Designing a minibinder for an ACT domain-containing protein from Acidihalobacter

The binder covers a surface made mostly of beta strands on an ACT domain-containing protein from Acidihalobacter. This 64-residue minibinder lays its first helix across the strands, while its first strand and the adjoining loops hydrogen-bond to the target's backbone. All structures here come from a model, and all effects on binding are predicted from those structures rather than measured.

Target sequence: MNAIRWVLRIRVEDRTGVLARISAVCAYWAVSLRLVQNSETERQGEAEILLGFAAAERKAQLLLRHLGRLESVRKITLMRHDEPALRASTTVRLAGGARPRCPGNVDVHALDSKGGYLLIGPLHAVEECLSELRRSGLLHSAGRALIAL

Starting binder sequence: MSEEEEREEDKRLIAEQALALFLAINEIAKGKIARLTDYFESFRSGRIYRVEATVTDDGIIIRV

A model of the two together, with the target as the first chain:
């Protein structure tokens, strides 16, 4: 009851040991991470970390405050999982002749004639599309949905 | 086809998918991503592949 899905966007300048420190804070507050995405930016030594989790809003705000106090953290933003700015993409490969059936707000682009498709849309919609494809049994391969802002 | 041949075919197909995916994600990010890791699952074999995309001066390198 009252568990909501969240994404924390964390920009750090010294990524050495920062994931360990973030994990420790999450463990202390008993927050289970459902997603961890780590990327490096074009700036030397800068990384962006996305954390997905479910929690009541009060706990999410606590996590935001405590993570924001870490020395390496330069910027941190808490967003709902269904925030329109949270876009995601993935590629899938489907059994012969099959096409993805995705919500209208998910763009589907054929990559080749061998059943490869690129999906782009809101994070929650792309995740739902992937979930449906997995259940269908038509999925030969898939990447994880990657998030961009 | 041997397990090794199947794995190499998986890697080839996944590398093509990963390149398209990275280009799409980085366009949304306005070209600011220099390196990103993803995991691909092949449901035919049950194998999971770690994929890394890196931007270099000479282009984009995909490692599977």
């Amino acid at each position: 009851m009252n568990a909501i899905r969240w994404v924390l966007r964390i920009r750090v300048e010294d990524r050495t040991g920062v994931l360990a420190r973030i994990s420790a804070v999450c463990a202390y507050w008993a927050v289970s991470l459902r997603l961890v995405q780590n990327s490096e930016t074009e700036r030397q030594g800068e990384a962006e970390i996305l954390l997905g989790f479910a929690a009541a809003e009060r706990k999410a705000q606590l996590l935001l405050r405590h993570l924001g106090r870490l020395e390496s953290v330069r910027k941190i933003t808490l967003m709902r999982h269904d925030e329109p700015a949270l876009r995601a993409s993935t590629t899938v490969r489907l059994a012969g002749g099959a096409r993805p059936r995705c919500p209208g707000n998910v763009d589907v682009h054929a990559l080749d004639s061998k059943g490869g498709y690129l999906l782009i849309g809101p994070l929650h919609a792309v995740e739902e599309c992937l979930s449906e494809l997995r259940r269908s049994g038509l999925l030969h391969s898939a990447g994880r949905a990657l998030i961009a802002l | 086809m041997s397990e090794e041949e199947e794995r190499e075919e998986d890697k080839r197909l996944i590398a093509e998918q990963a390149l398209a995916l990275f280009l799409a994600i980085n366009e949304i990010a306005k070209g600011k991503i220099a390196r990103l890791t993803d995991y691909f699952e092949s449901f035919r074999s049950g194998r999971i592949y770690r994929v890394e995309a890196t931007v270099t001066d000479d282009g984009i390198i995909i490692r599977v």

Each variant makes changes to the parent, meaning the best binder so far.

Q: By your best estimate, do L13F, L36F and D38A together strengthen, weaken or preserve binding?

A: They weaken it greatly, by this prediction. In the parent, L13 touches target R93, L36 rests on target Q37, S39 and L146, and D38 hydrogen-bonds to the backbone of target R144. Alanine cannot form a side-chain hydrogen bond and the rings may crowd their sites, but the variant has no reliable placement to show which matters.

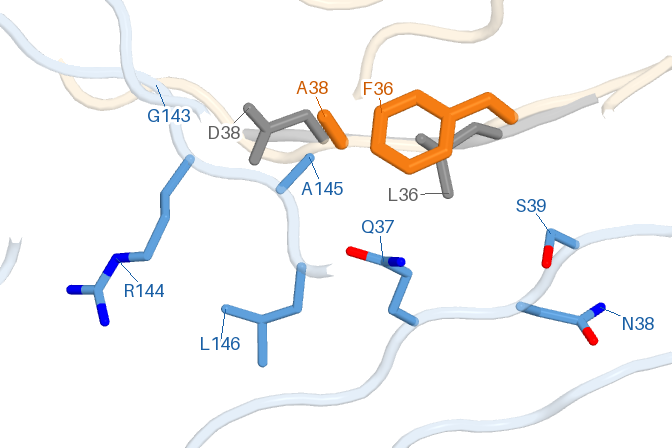
L36F and D38A near target Q37, S39, R144 and L146, with old side chains gray, new ones orange and target residues blue. Throughout, dashed lines are the polar contacts of just the one model drawn; only those that persist from model to model count as bonds in the text.

Q: How would I25A change the binder's engagement with the target?

A: It sharply weakens predicted engagement. Binder I25, on the helix, sits against target S89, L146 and A148. Alanine offers much less nonpolar surface, which this parent seems to need, and the variant's binding position becomes uncertain.

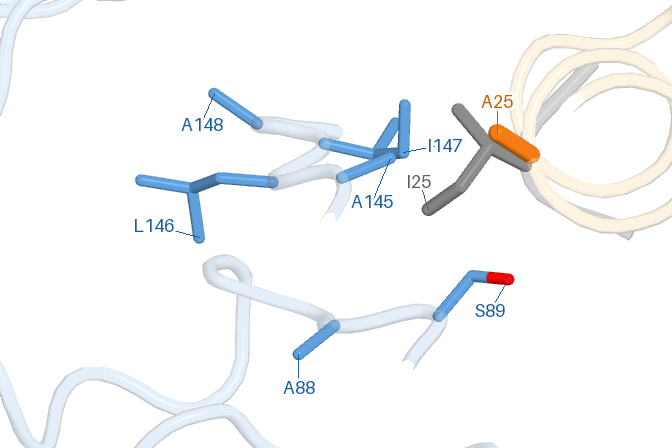
I25A beside target S89, L146 and A148.

Q: Does the binder bind better with A20L, K32N and I33F?

A: No, it is predicted to bind far worse. The parent's helix residue A20 meets target L111. In the following loop, K32 pairs its backbone with target E42, and I33 only grazes target S39 and E40. Added bulk could disturb the fit, though no trustworthy complex emerges to separate the changes.

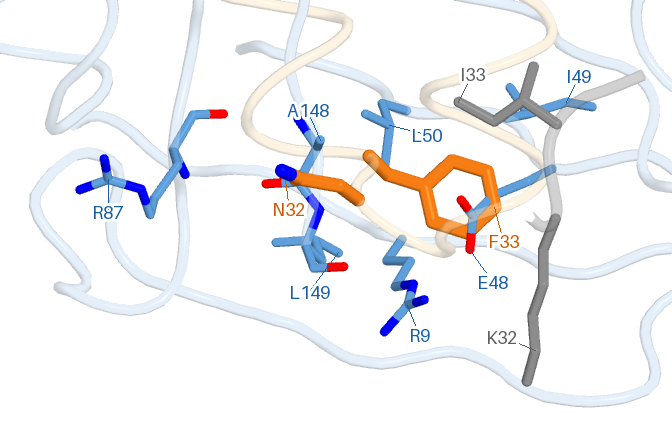
K32N and I33F, overlaid on the parent's pose, with target E48, L50, R87 and L149.

Q: What happens to binding if we go with Y39E?

A: Predicted binding gets much weaker. Binder Y39, on the strand, lies against target R144 and hydrogen-bonds with it backbone to backbone. Glutamate might seem a natural partner for arginine, yet the model cannot place this variant with confidence. The aromatic ring may support packing or the strand's shape.

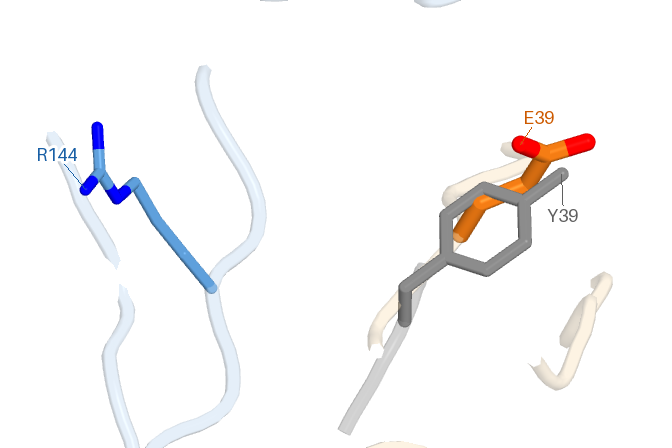
Y39E beside target R144.

Q: Would you estimate that Y39D, E41T and S42Q strengthen, weaken or preserve binding?

A: They weaken it severely, by the computed estimate. The parent's Y39 and E41 make backbone hydrogen bonds with target R144 and A142, respectively, while S42 brushes target H140 and S141. The variant's arrangement is unclear. Aspartate is a poor strand former and could loosen this pairing, but the other changes may contribute.

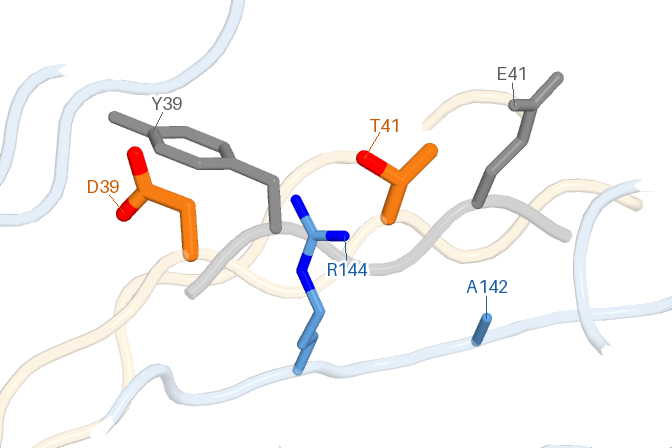
E41T and Y39D with target A142 and R144.

Q: How would A24T, A34H and Y39D change engagement?

A: Modelled engagement falls steeply, with no dependable fit. Binder A24 faces target L118 from the helix, while A34 and Y39 pair with the backbone at target E40 and R144. Position 39 again trades its ring for an acid, making it a plausible but unproven cause.

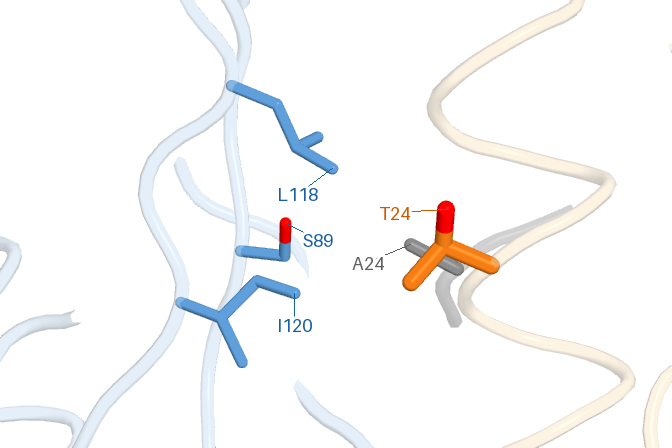
A24T, overlaid on the parent's pose, with target S89, L118 and I120.

Q: Does the binder hold the target better with A24R?

A: No, the prediction is far worse. The binder's small alanine fits against nonpolar target L118. A long, charged arginine probably suits neither the space nor the chemistry there, although the variant's own contacts cannot be established.

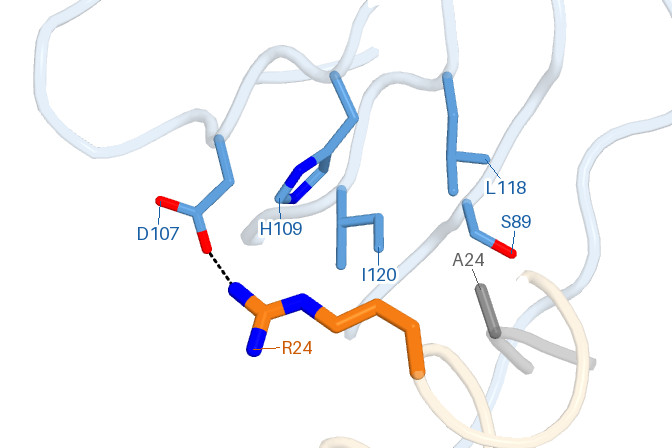
A24R near target D107, H109, L118 and I120.

Q: What happens to binding with Q17L, A34R and R35K?

A: Predicted binding improves, and this variant becomes the parent. On the helix, Q17 hydrogen-bonds to target T91, R93 and S141. Its replacement, L17, nestles against target T91, V92 and R93 and has a backbone hydrogen bond to T91, suggesting that a nonpolar side chain suits this site.

On the strand, R34 keeps the backbone bond to target E40 and adds contact with target T41 and E42. K35 also keeps its backbone bond to target E40, but lacks the salt bridge that R35 makes. Elsewhere, binder E16 gains a salt bridge to target R93. No single change can take the credit.

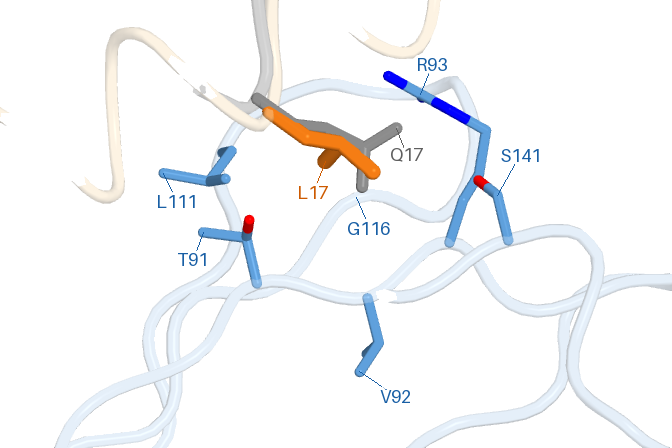
Q17L with target T91, V92, R93 and S141.

Q: What is your estimate for F40M, E41W and R44N: stronger, weaker or preserved binding?

A: Much weaker, by this prediction. The parent's F40 covers target A142 and G143, E41 forms a salt bridge with target R134, and loop residue R44 leans on target H140. Losing the flat ring over small target residues, or losing the charge pair, could explain why no convincing complex forms in the model.

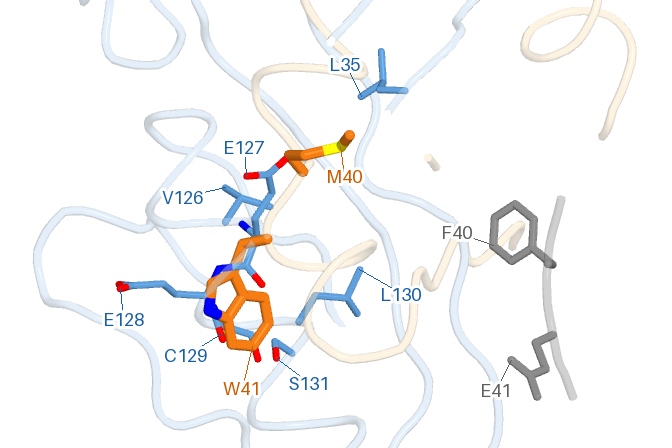
F40M and E41W, overlaid on the parent's pose, with target L35, E127, L130 and S131.

Q: How would A24M, I25Y and A29W alter engagement?

A: They greatly weaken computed engagement. On the parent's helix, A24 meets target L118, I25 meets target S89, L146 and A148, and A29 scarcely reaches target L149. Every replacement is larger, so together they may keep the helix from seating. Where the variant would sit is unresolved.

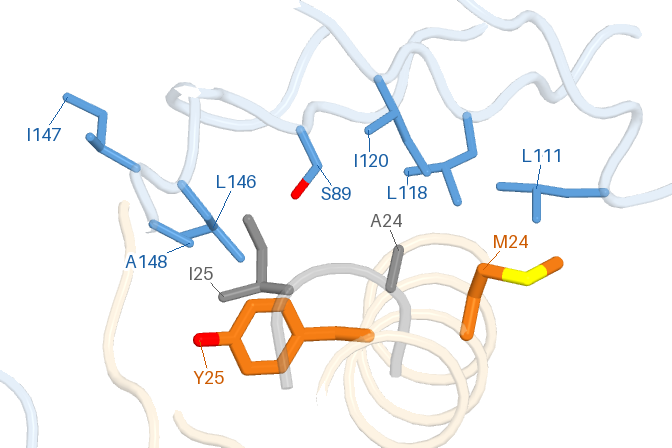
I25Y and A24M with target S89, L118, L146 and A148.

Q: Is binding better with L17S, K35N and E41F?

A: No, it is expected to be far worse. Serine is probably too small and polar to reproduce L17's packing against target T91, V92 and R93. Asparagine shortens the side chain lying on target E40, and phenylalanine cannot keep E41's salt bridge to target R134. Without a reliable structure, these remain candidate causes.

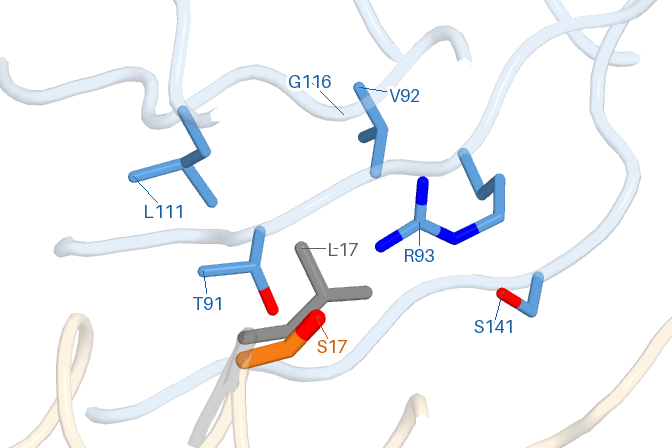
L17S beside target T91, V92 and R93.

Q: What happens if we go with F43D?

A: Predicted binding drops sharply, and the binder's placement becomes doubtful. Binder F43 reaches from a loop to lie among target R134, L139, H140 and S141. Aspartate could in principle pair with the arginine, but that apparently cannot substitute for the ring's broad surface.

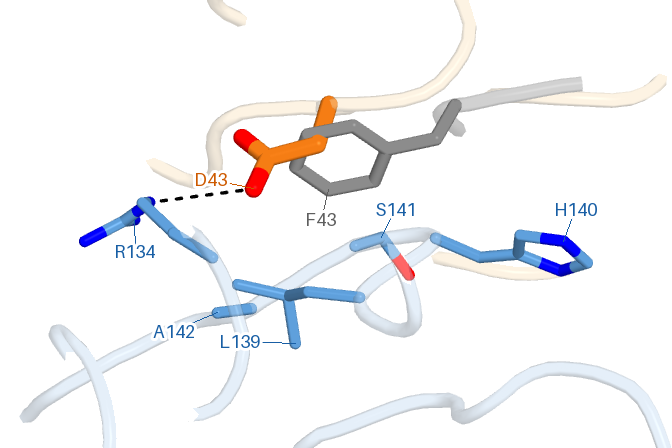
F43D among target R134, L139, H140 and S141.

Q: By your estimate, does L21Q strengthen, weaken or preserve binding?

A: It roughly preserves it, by this prediction, so the parent keeps leucine. Helix residue L21 contacts target S89, T90, T91 and L146. Glutamine hydrogen-bonds to target T91 and the backbone of target R144, while binder L13 loses contact with target R93. A polar group seems acceptable here because it finds hydrogen-bond partners.

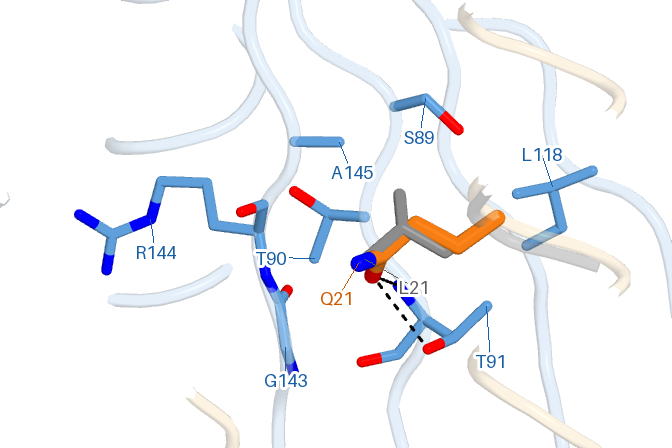
L21Q with target S89, T90, T91 and R144.

Q: How would F43Y change engagement?

A: It leaves predicted engagement about unchanged and is not carried forward. Tyrosine retains the ring's contacts and the backbone bond to target H140. It adds a hydrogen bond to target R134, while binder E41 loses its salt bridge to that residue, so gain and loss may cancel.

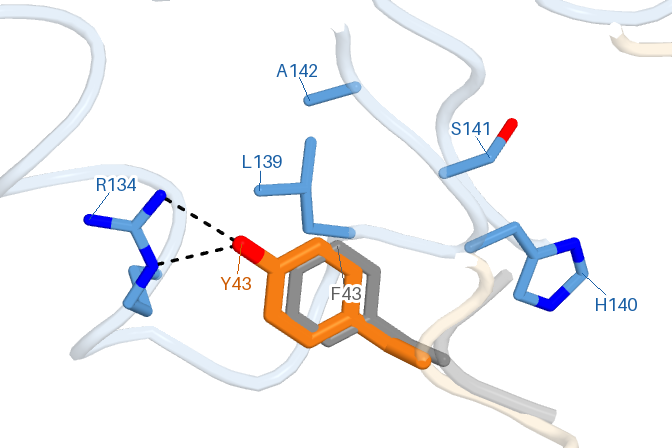
F43Y among target R134, L139, H140 and S141.

Q: Does the binder bind better with D38N?

A: Yes, better in the prediction, and this variant becomes the parent. Strand residue D38 has a salt bridge to target R144, a hydrogen bond to its backbone and contact with target L146. N38 keeps only the bond to the backbone, while binder L21 and I25 gain contact with target A145. A neutral amide may be cheaper to shield from water than a charged acid, but the contacts alone do not explain the gain.

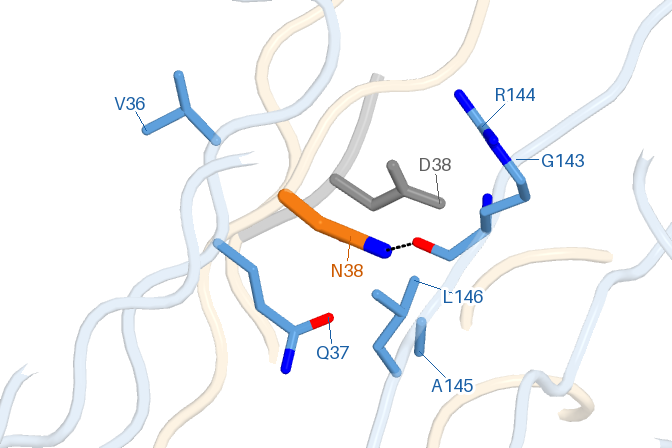
D38N near target Q37, R144, A145 and L146.

Q: What happens to binding with I25A, F43Y and R44E?

A: Predicted binding is roughly unchanged, and the parent stays. I25 touches target S89, A145, L146 and I147, whereas A25 reaches only I147. Y43 keeps the aromatic contacts, and E44 adds a hydrogen bond to target H140. I25A alone is very costly in the starting design, so its effect appears to depend on the parent, the accompanying changes or both.

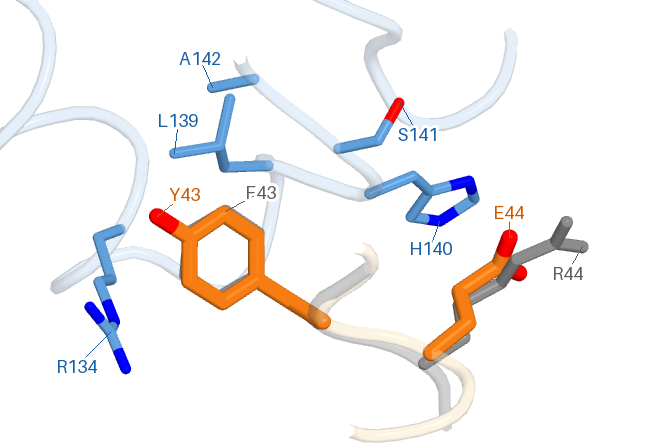
F43Y and R44E with target R134, L139 and H140.

Q: Would you expect A29E, Y39R and F40Y to strengthen, weaken or preserve binding?

A: They weaken it greatly, by the computed estimate. In the parent, A29 skims target I147, Y39 rests on target V36, and F40 covers target A142 and G143. The variant is modelled in a different position, with E29 at target T16 and G17, R39 at target A30 and L33, and Y40 at target L33. Binder I25 leaves target S89 and L146. The new contacts apparently fail to make up for the original fit.

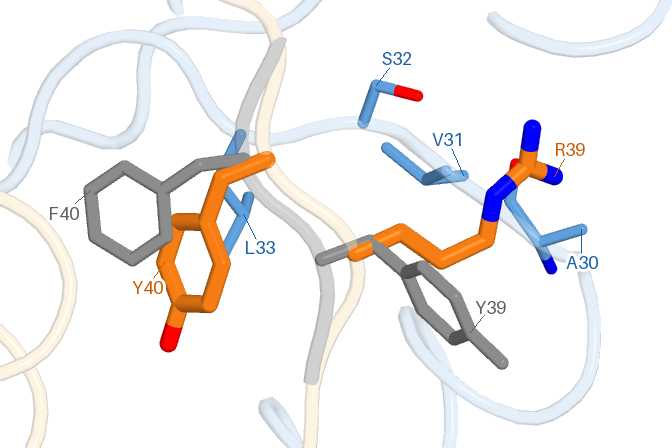
Y39R and F40Y near target A30 and L33, with the parent overlaid on the variant's pose.

The best design overall carries Q17L, A34R, R35K and D38N. Its predicted binding is far better than the starting design's, and its interface is modelled with confidence.

Final binder sequence: MSEEEEREEDKRLIAELALALFLAINEIAKGKIRKLTNYFESFRSGRIYRVEATVTDDGIIIRV

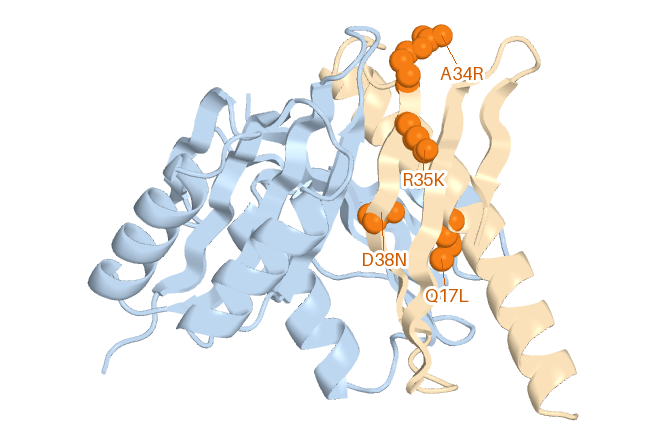
The final complex, with the target pale blue, the binder pale orange and side chains that differ from the start as orange spheres.

Against this target, the predictions favor a mostly nonpolar helix face, with leucine at binder position 17, small residues at 20 and 24, and leucine or a hydrogen-bonding glutamine at 21. Isoleucine is the safer choice at 25, although alanine is tolerated in one setting. Nearby, binder E16 pairs with target R93 and K114.

Along the binder's strand, they favor intact backbone pairing with target N38, E40 and A142, continuing into the loop at target H140. The preferred binder combines R34 and K35, tested only together with L17, with leucine at 36, asparagine at 38, aromatic rings at 39 and 40, and glutamate at 41. Position 43 accepts phenylalanine or tyrosine.

The clearest things to avoid, each predicted to be costly alone, are arginine at binder position 24, glutamate at 39 and aspartate at 43. The predictions also disfavor enlarging several residues on the helix face at once.